The binder covers a surface of the target, a toxin from Gammaproteobacteria, where helices lie beside a strand near the start of the chain. Greasy side chains share this patch with lysines and arginines.

Target sequence: MSNSNGNTKFYLKKHARSDIAQIRSYTIKNWGDAQWQIYKQYLLQKFQNLANNPDIGITIDEISPNAFKFPLNEHVIYYLRRNKDIVIVGVLSASMSPEKHLRRKQDVIDETNG

The starting design is a 75-residue minibinder: MITSDKYEKVEYKGKTLYEAKVTEDGEEITFYFDKEEYEANLDFGQALAKDEDGKEAILFQNDNGTVTEIDWDEQ

Here is the predicted structure of the unmutated complex.
């Protein structure tokens, strides 16, 4: 029996793809490819969990009622909830400045408006 | 119905690309993605690619790297 329909889809937008590429480069440089393989599987599982249960994130209602963030130990995931899926807009280091986090929140608004 | 061939490395103007031939509803579309997109997307199940005309799409993949869906609207 095919069960691919058991998982809600997530989409990685350009800012999120760029954030992930930076995480990959940093992780490989500092800890090697094996650590990156472990962390990317962790990120994949988190993205899929958020797609399946989008309401577990923290709403950022001052920006958009469908905009969420989800903190991890090392990063914050920024995403937009839609009717049938989620759009992941950013994956920022938790230690990055408030200004950079504010910019990523603006990128979520930009994805909402087109 | 979507089916796809195995990805192949190709060389184009000194750049390594990956090529996939994807059949959607009986029509074959050739997609190209650079090495970075291929490597970045295997475990996330999606890759940004361009068709022969340069039009962008996201290709969704199963665990074996076989394309299961083409999404033209997300870029």
């Amino acid at each position: 029996m095919s069960n691919s329909n058991g998982n809600t889809k997530f989409y990685l937008k350009k800012h999120a793809r760029s954030d992930i590429a930076q995480i990959r480069s940093y992780t490989i440089k500092n800890w090697g490819d094996a650590q990156w393989q472990i962390y990317k599987q962790y990120l994949l599982q988190k993205f899929q969990n958020l797609a399946n249960n989008p309401d577990i994130g923290i709403t950022i209602d001052e920006i958009s009622p469908n905009a969420f963030k989800f903190p991890l130990n090392e990063h914050v995931i920024y995403y937009l909830r839609r009717n049938k899926d989620i759009v992941i807009v950013g994956v920022l280091s938790a230690s990055m400045s408030p200004e950079k986090h504010l910019r990523r929140k603006q990128d979520v608004i930009d994805e909402t408006n087109g | 119905m979507i089916t796809s061939d195995k990805y192949e490395k190709v060389e184009y103007k000194g750049k390594t690309l990956y090529e996939a031939k994807v059949t959607e509803d009986g029509e074959e579309i050739t997609f190209y993605f650079d090495k970075e997109e291929y490597e970045a997307n295997l475990d996330f199940g999606q890759a940004l690619a361009k068709d022969e005309d340069g039009k962008e799409a996201i290709l969704f993949q199963n665990d074996n790297g076989t394309v299961t869906e083409i999404d033209w609207d997300e870029q």

All structures and binding outcomes here are computed predictions, not laboratory measurements. Each variant is compared with the parent sequence, the best design up to that point. Replacements always refer to the binder.

## Variant 1: N41W and A47E

The binder's N41, in its helix, and A47, on a strand, only graze target R17. With both replaced, predicted affinity is far lower, and no reliable pose emerges. Tryptophan may be too bulky here, or glutamate poorly accommodated; the pair cannot separate these effects.

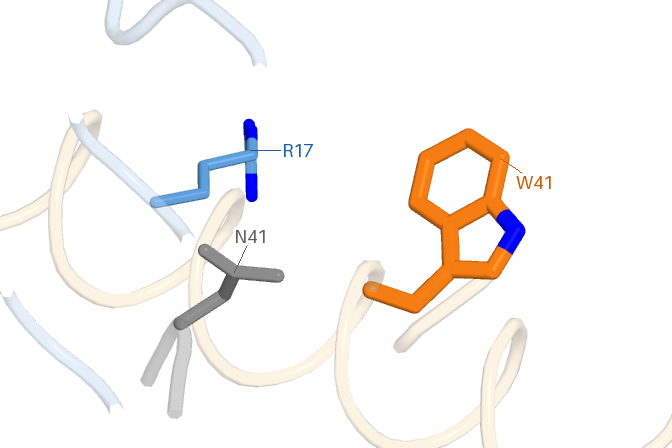
N41W overlaid on the parent's pose near R17, with the old side chain gray, the new one orange and target residues blue. In every panel, a dashed line is a polar contact in that particular model; some don't hold up in repeat predictions, and the text doesn't count them.

## Variant 2: E74A

E74, in the binder's tail, rests on target Y11, makes a backbone hydrogen bond to K13 and forms salt bridges with K13 and R82. Alanine comes out behind in the prediction. The pose becomes uncertain, suggesting that the acid helps anchor the tail against these positive charges.

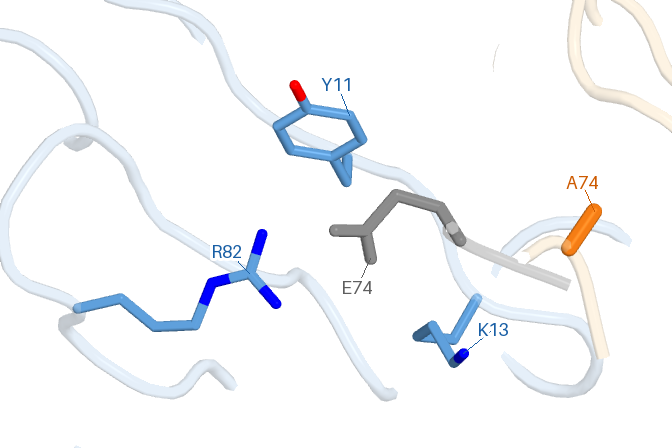
E74A with target Y11, K13 and R82.

## Variant 3: I58V and F60L

On one binder strand, I58 brushes target Y11 and R17, while F60 lies against K9 and Y11. Shrinking both leaves predicted affinity about the same, and the parent stays. V58 and L60 both meet Y11, and binder D71 gains salt bridges to target K13 and R82, perhaps offsetting contacts lost nearby.

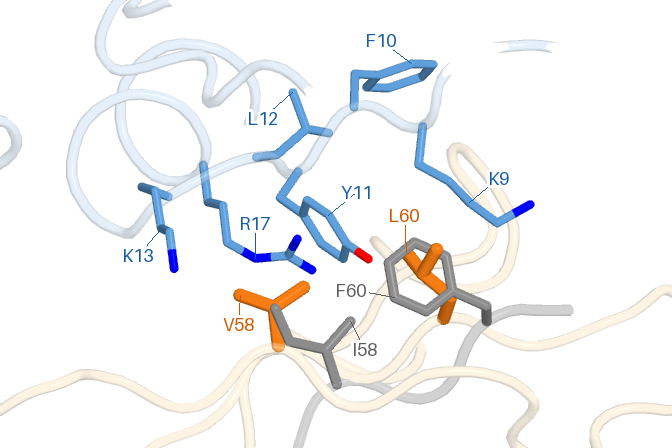
I58V and F60L near target K9, Y11 and R17.

## Variant 4: F44V and E69A

Binder F44 sits in a pocket formed by target L12, I20, K40, L43, L44 and F47, and binder E69 pairs with target K9. This variant falls far behind in the prediction, with no dependable pose. Valine probably underfills the pocket, although the removed charge could contribute.

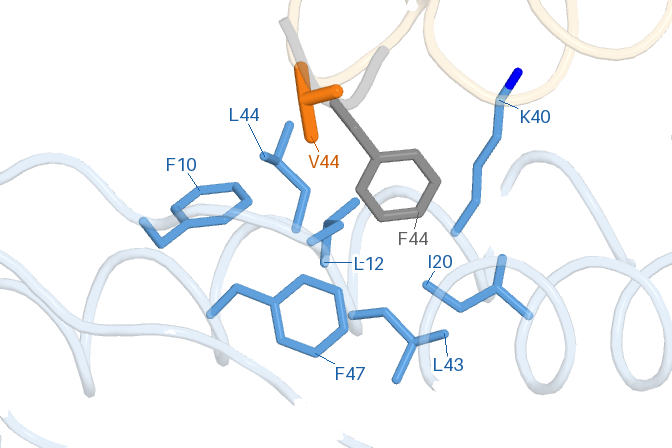
F44V overlaid on the parent's pose among target L12, I20, L44 and F47.

## Variant 5: L42I

L42, in the binder's helix, makes no lasting target contact. Isoleucine is predicted to strengthen binding, and the variant becomes the parent sequence. I42 also stays off the target, but binder F44 now reaches target W36, so the replacement may subtly adjust how the helix sits.

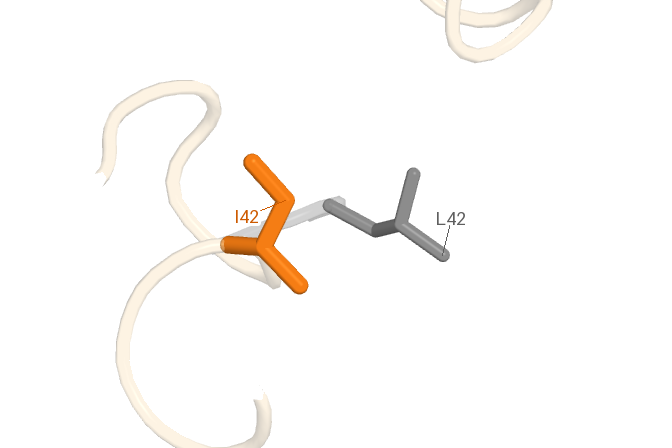
L42I, with no target residue close enough to draw.

## Variant 6: E37K and F44Y

Binder E37 forms a salt bridge with target R17, and F44 fills the greasy pocket. Predicted affinity is much lower after these replacements, and the pose is unresolved. Lysine would face a like charge and tyrosine would bury a hydroxyl; either could be costly.

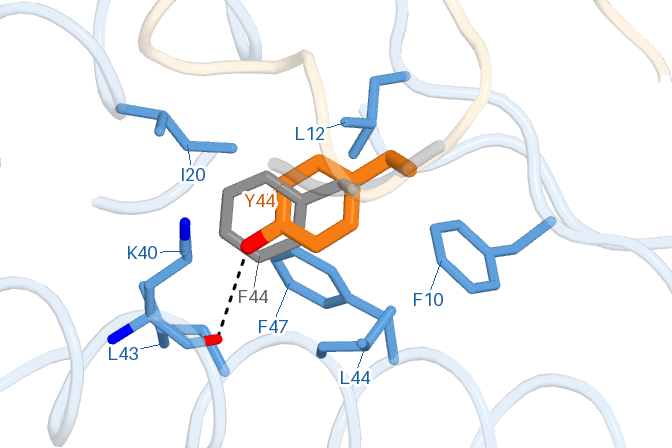
F44Y among target L12, I20, L44 and F47.

## Variant 7: A40S and F44Y

Binder A40 touches target I20 and A21, near the pocket holding F44. The pair is predicted to weaken binding greatly. S40 loses I20, while Y44 stays in the pocket and hydrogen-bonds to the backbone of target K40 but loses W36. This region seems to prefer nonpolar groups, though neither replacement is tested alone.

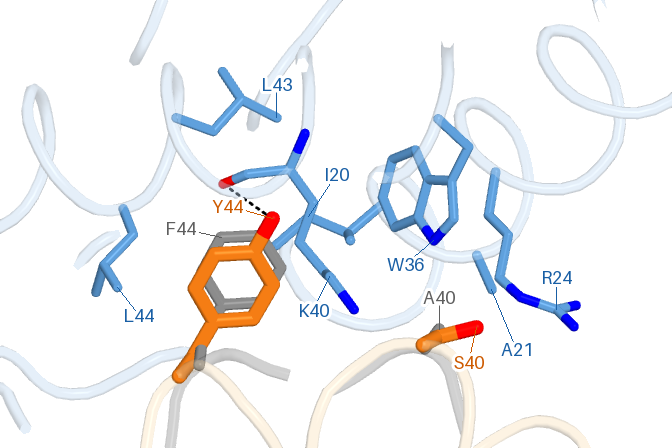
A40S and F44Y near target I20, A21, W36 and K40.

## Variant 8: A40L and N41Q

In the parent, A40 contacts target I20 and A21, while N41 touches target L12 and R17 and hydrogen-bonds to the R17 backbone. The prediction comes out level, so the parent is unchanged. L40 lies against R17 and I20, but Q41 lets go of the target; a gain and a loss may cancel.

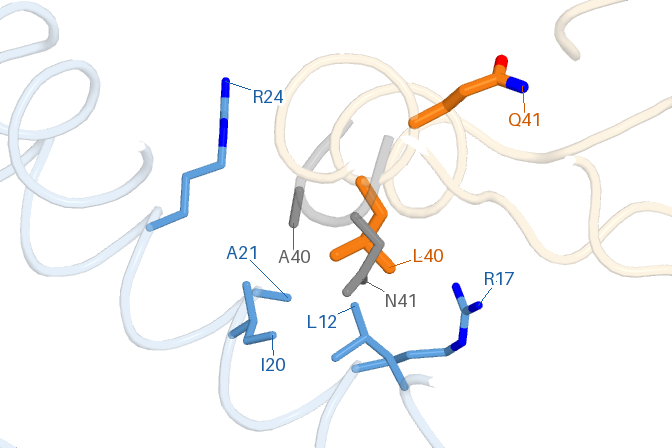
A40L and N41Q near target L12, R17 and I20.

## Variant 9: A40L and E69V

Here the alanine beside target I20 and A21 is replaced along with the glutamate paired with target K9. The variant comes out ahead in the prediction and becomes the parent sequence.

L40 again meets R17 and I20, V69 has no stable contact, and the pose shifts. Binder D43 gains target R24 and W36, and binder Q46 gains a hydrogen bond with target R17. Fuller packing by leucine is a plausible cause, but credit belongs to the pair.

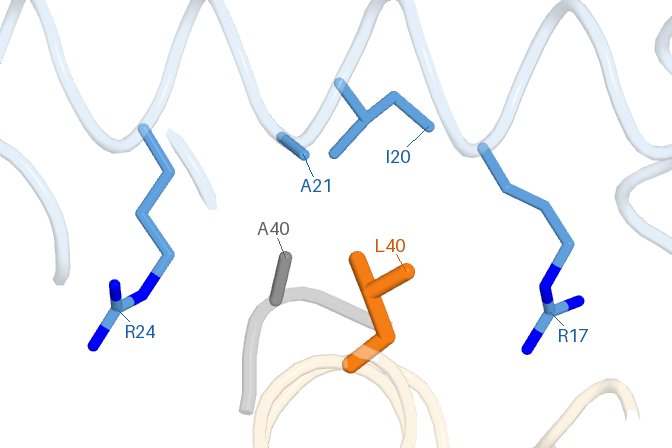
A40L beside target R17, I20, A21 and R24.

## Variant 10: D71E

D71, in the binder's tail, forms salt bridges with target K13 and R82. With glutamate, predicted affinity is lower. Both bridges survive, but binder I58 loses target Y11, hinting that the longer side chain disturbs nearby packing.

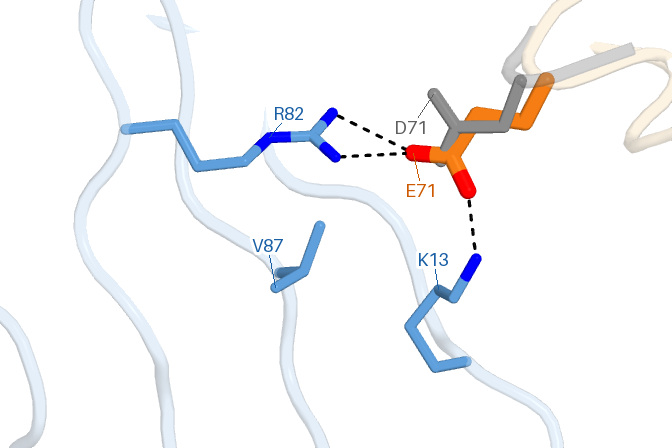
D71E with target K13, R82 and V87.

## Variant 11: F60L and D71E

Binder F60 covers target K9 and Y11, while D71 pairs with target K13 and R82. Replacing both comes out far behind in the prediction. L60 loses Y11, E71 loses K13, and binder Q46 stops packing against target L12. The drop exceeds that for D71E alone, so the ring appears useful here, even though leucine was tolerated alongside I58V.

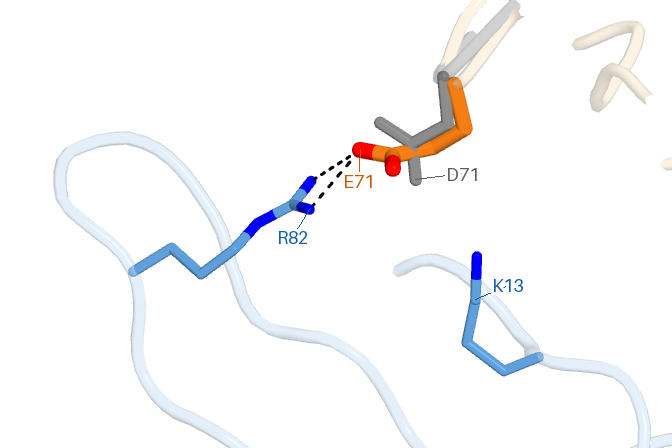
D71E beside target K13 and R82.

## Variant 12: L17M and E39Q

Binder L17 sits on a strand without steady target contact, and E39 both leans on target R24 and forms a salt bridge with it. Predicted affinity is higher, and both replacements join the parent sequence. Q39 still leans on R24 without the charge, while M17 stays off the interface. The contacts do not explain the gain.

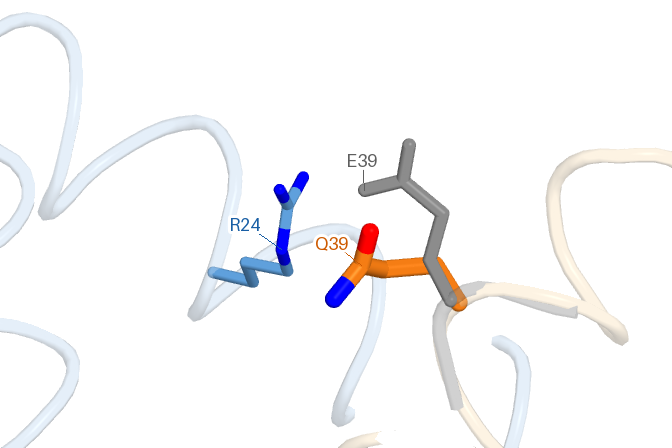
E39Q beside target R24.

## Variant 13: D25N

D25 lies in a binder loop with no persistent target contact. Asparagine leaves predicted binding essentially unchanged and is not kept. It makes no contact either, so charge here probably matters little.

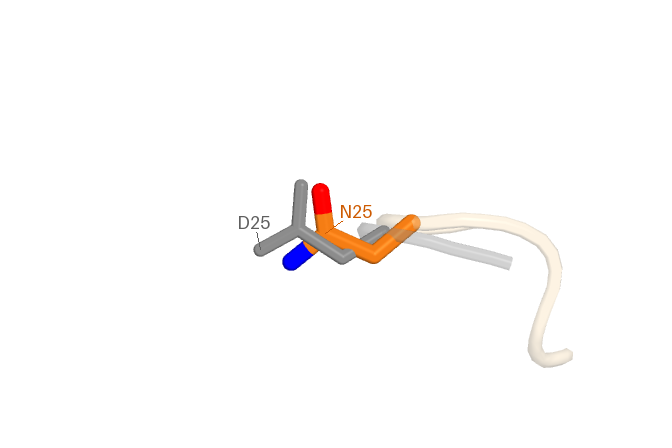
D25N, with no target residue within drawing range.

## Variant 14: E36K and L40E

In the binder's helix, E36 touches target A21, and L40 lies against target R17 and I20. These replacements are predicted to weaken binding sharply, and no trustworthy pose remains. Glutamate would put a charge against greasy I20, while lysine adds positive charge near an already basic helix. Either may be responsible.

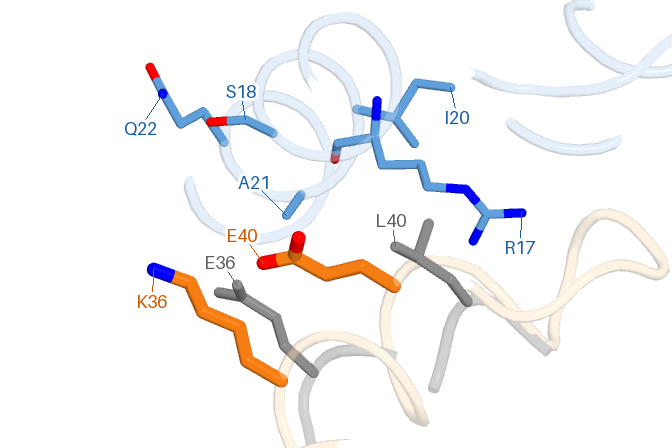
E36K and L40E overlaid on the parent's pose near target R17, I20 and A21.

## Variant 15: N41L and D63K

Neither N41 nor the loop residue D63 steadily contacts the target in the current parent. The variant comes out far behind in the prediction. L41 finds no partner, K63 just grazes target N7, and binder D71 loses its bridges to target K13 and R82. The damage may therefore be indirect.

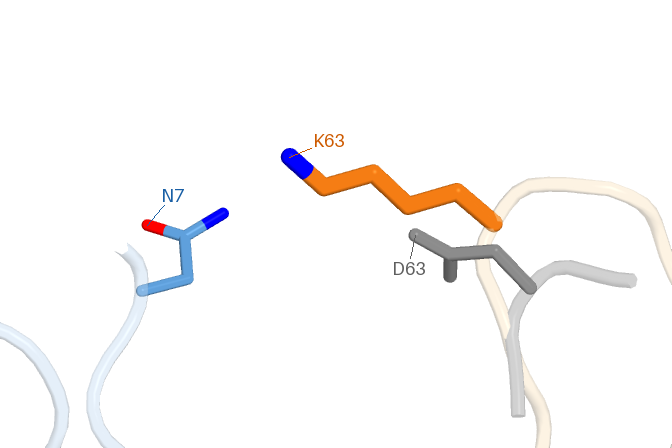
D63K near target N7.

## Variant 16: E11I and D63K

Binder E11, on the first strand, lacks a lasting target contact, as does D63. Predicted affinity is lower with both replaced. The new residues stay off the target, although binder E56 gains a salt bridge with target K14. The contacts offer no explanation; a less negative binder may suit this basic surface less well.

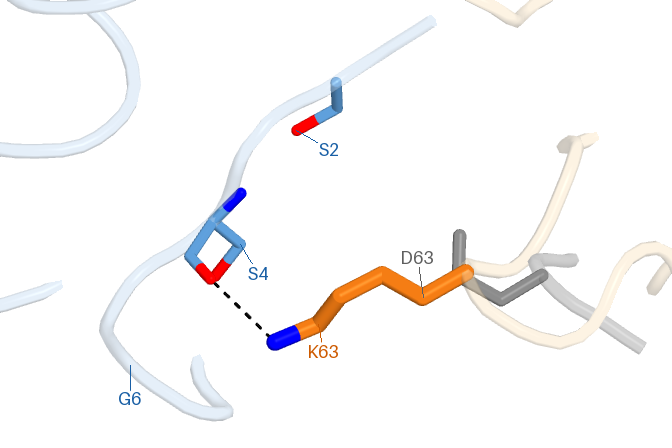
D63K near target S2, S4 and G6.

## Variant 17: Y38R

Y38 is in the binder's helix and has no regular target contact. Arginine is predicted to weaken binding considerably. R38 has no partner either, yet binder Q46 loses a hydrogen bond to target R17, and D71 loses its salt bridges. Tyrosine may support the binder's own fold, or the added positive charge may be unwelcome.

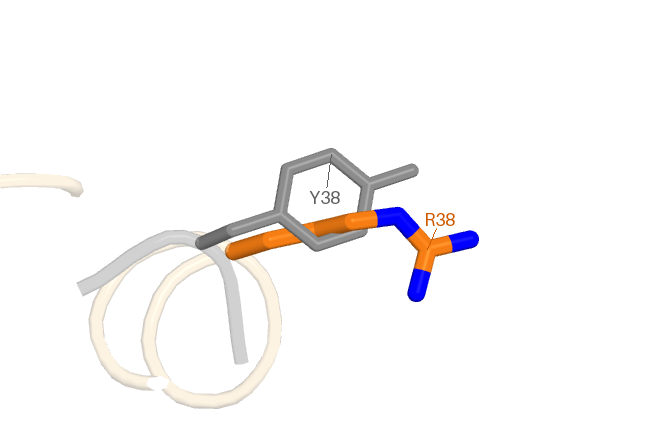
Y38R, with no target residue near enough to show.

## Variant 18: D71E

This replacement returns on the newer parent, where D71 still pairs with target K13 and R82. It comes out behind in the prediction. This time E71 holds neither partner, and binder W72 leans on K13 instead. The shorter aspartate seems to fit the tail's geometry better.

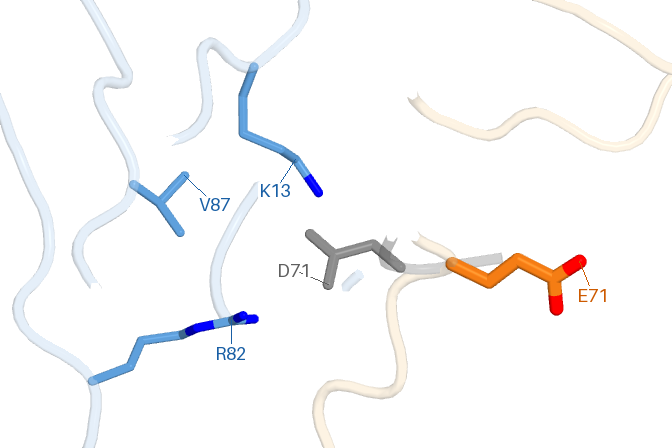
D71E near target K13, R82 and V87.

## Variant 19: F60L and D71E

The current parent also has F60 against target K9 and Y11, and D71 against target K13 and R82. Predicted affinity is far lower for the pair. L60 loses Y11, E71 keeps only R82 and approaches the like charge of target D85, and binder Q46 stops packing on target Y11 and L12. Losing the ring again seems to compound the cost of the longer acid.

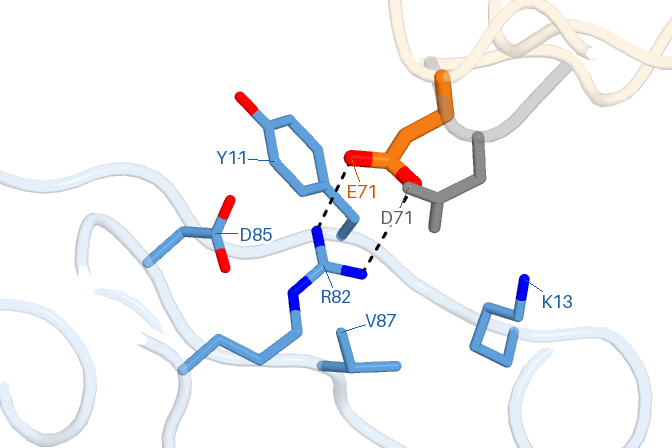
D71E among target Y11, K13, R82, D85 and V87.

## What this target wants

The best design is variant 12, carrying L17M, E39Q, A40L, L42I and E69V. It comes out far ahead of the start in the prediction, with a confidently modelled interface.

Final sequence: MITSDKYEKVEYKGKTMYEAKVTEDGEEITFYFDKEEYQLNIDFGQALAKDEDGKEAILFQNDNGTVTVIDWDEQ

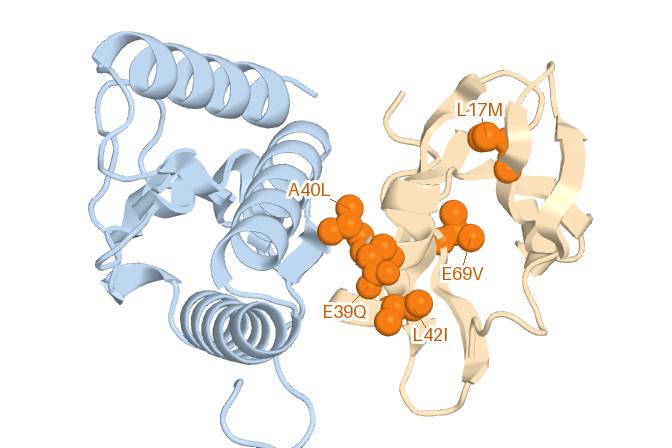
The final complex, with the target pale blue, the binder pale orange and side chains that differ from the start as orange spheres.

The predictions favor a nonpolar center: binder F44 in the pocket lined by target L12, I20, W36, L44 and F47, with binder L40 against target R17 and I20. Every variant with a smaller or more polar residue at either position fares poorly, though each includes a second replacement. Along the target's strand, binder Q46 hydrogen-bonds to the backbone of F10 and L12, while binder F60, preferably aromatic, joins I58 and I70 against target Y11.

Around that center, the predictions favor well-placed acids. Binder E37 meets target R17, D43 meets R24 and K40, D71 meets K13 and R82, and E74 meets R82. Not every salt bridge is needed, since those from binder positions 39 and 69 disappear in improved variants.

The models argue against lengthening D71, trimming E74 to alanine, or adding positive charge, as every variant introducing lysine or arginine falls behind. Residues off the interface also deserve care, and at binder positions 38 and 42 the predictions favor tyrosine and isoleucine.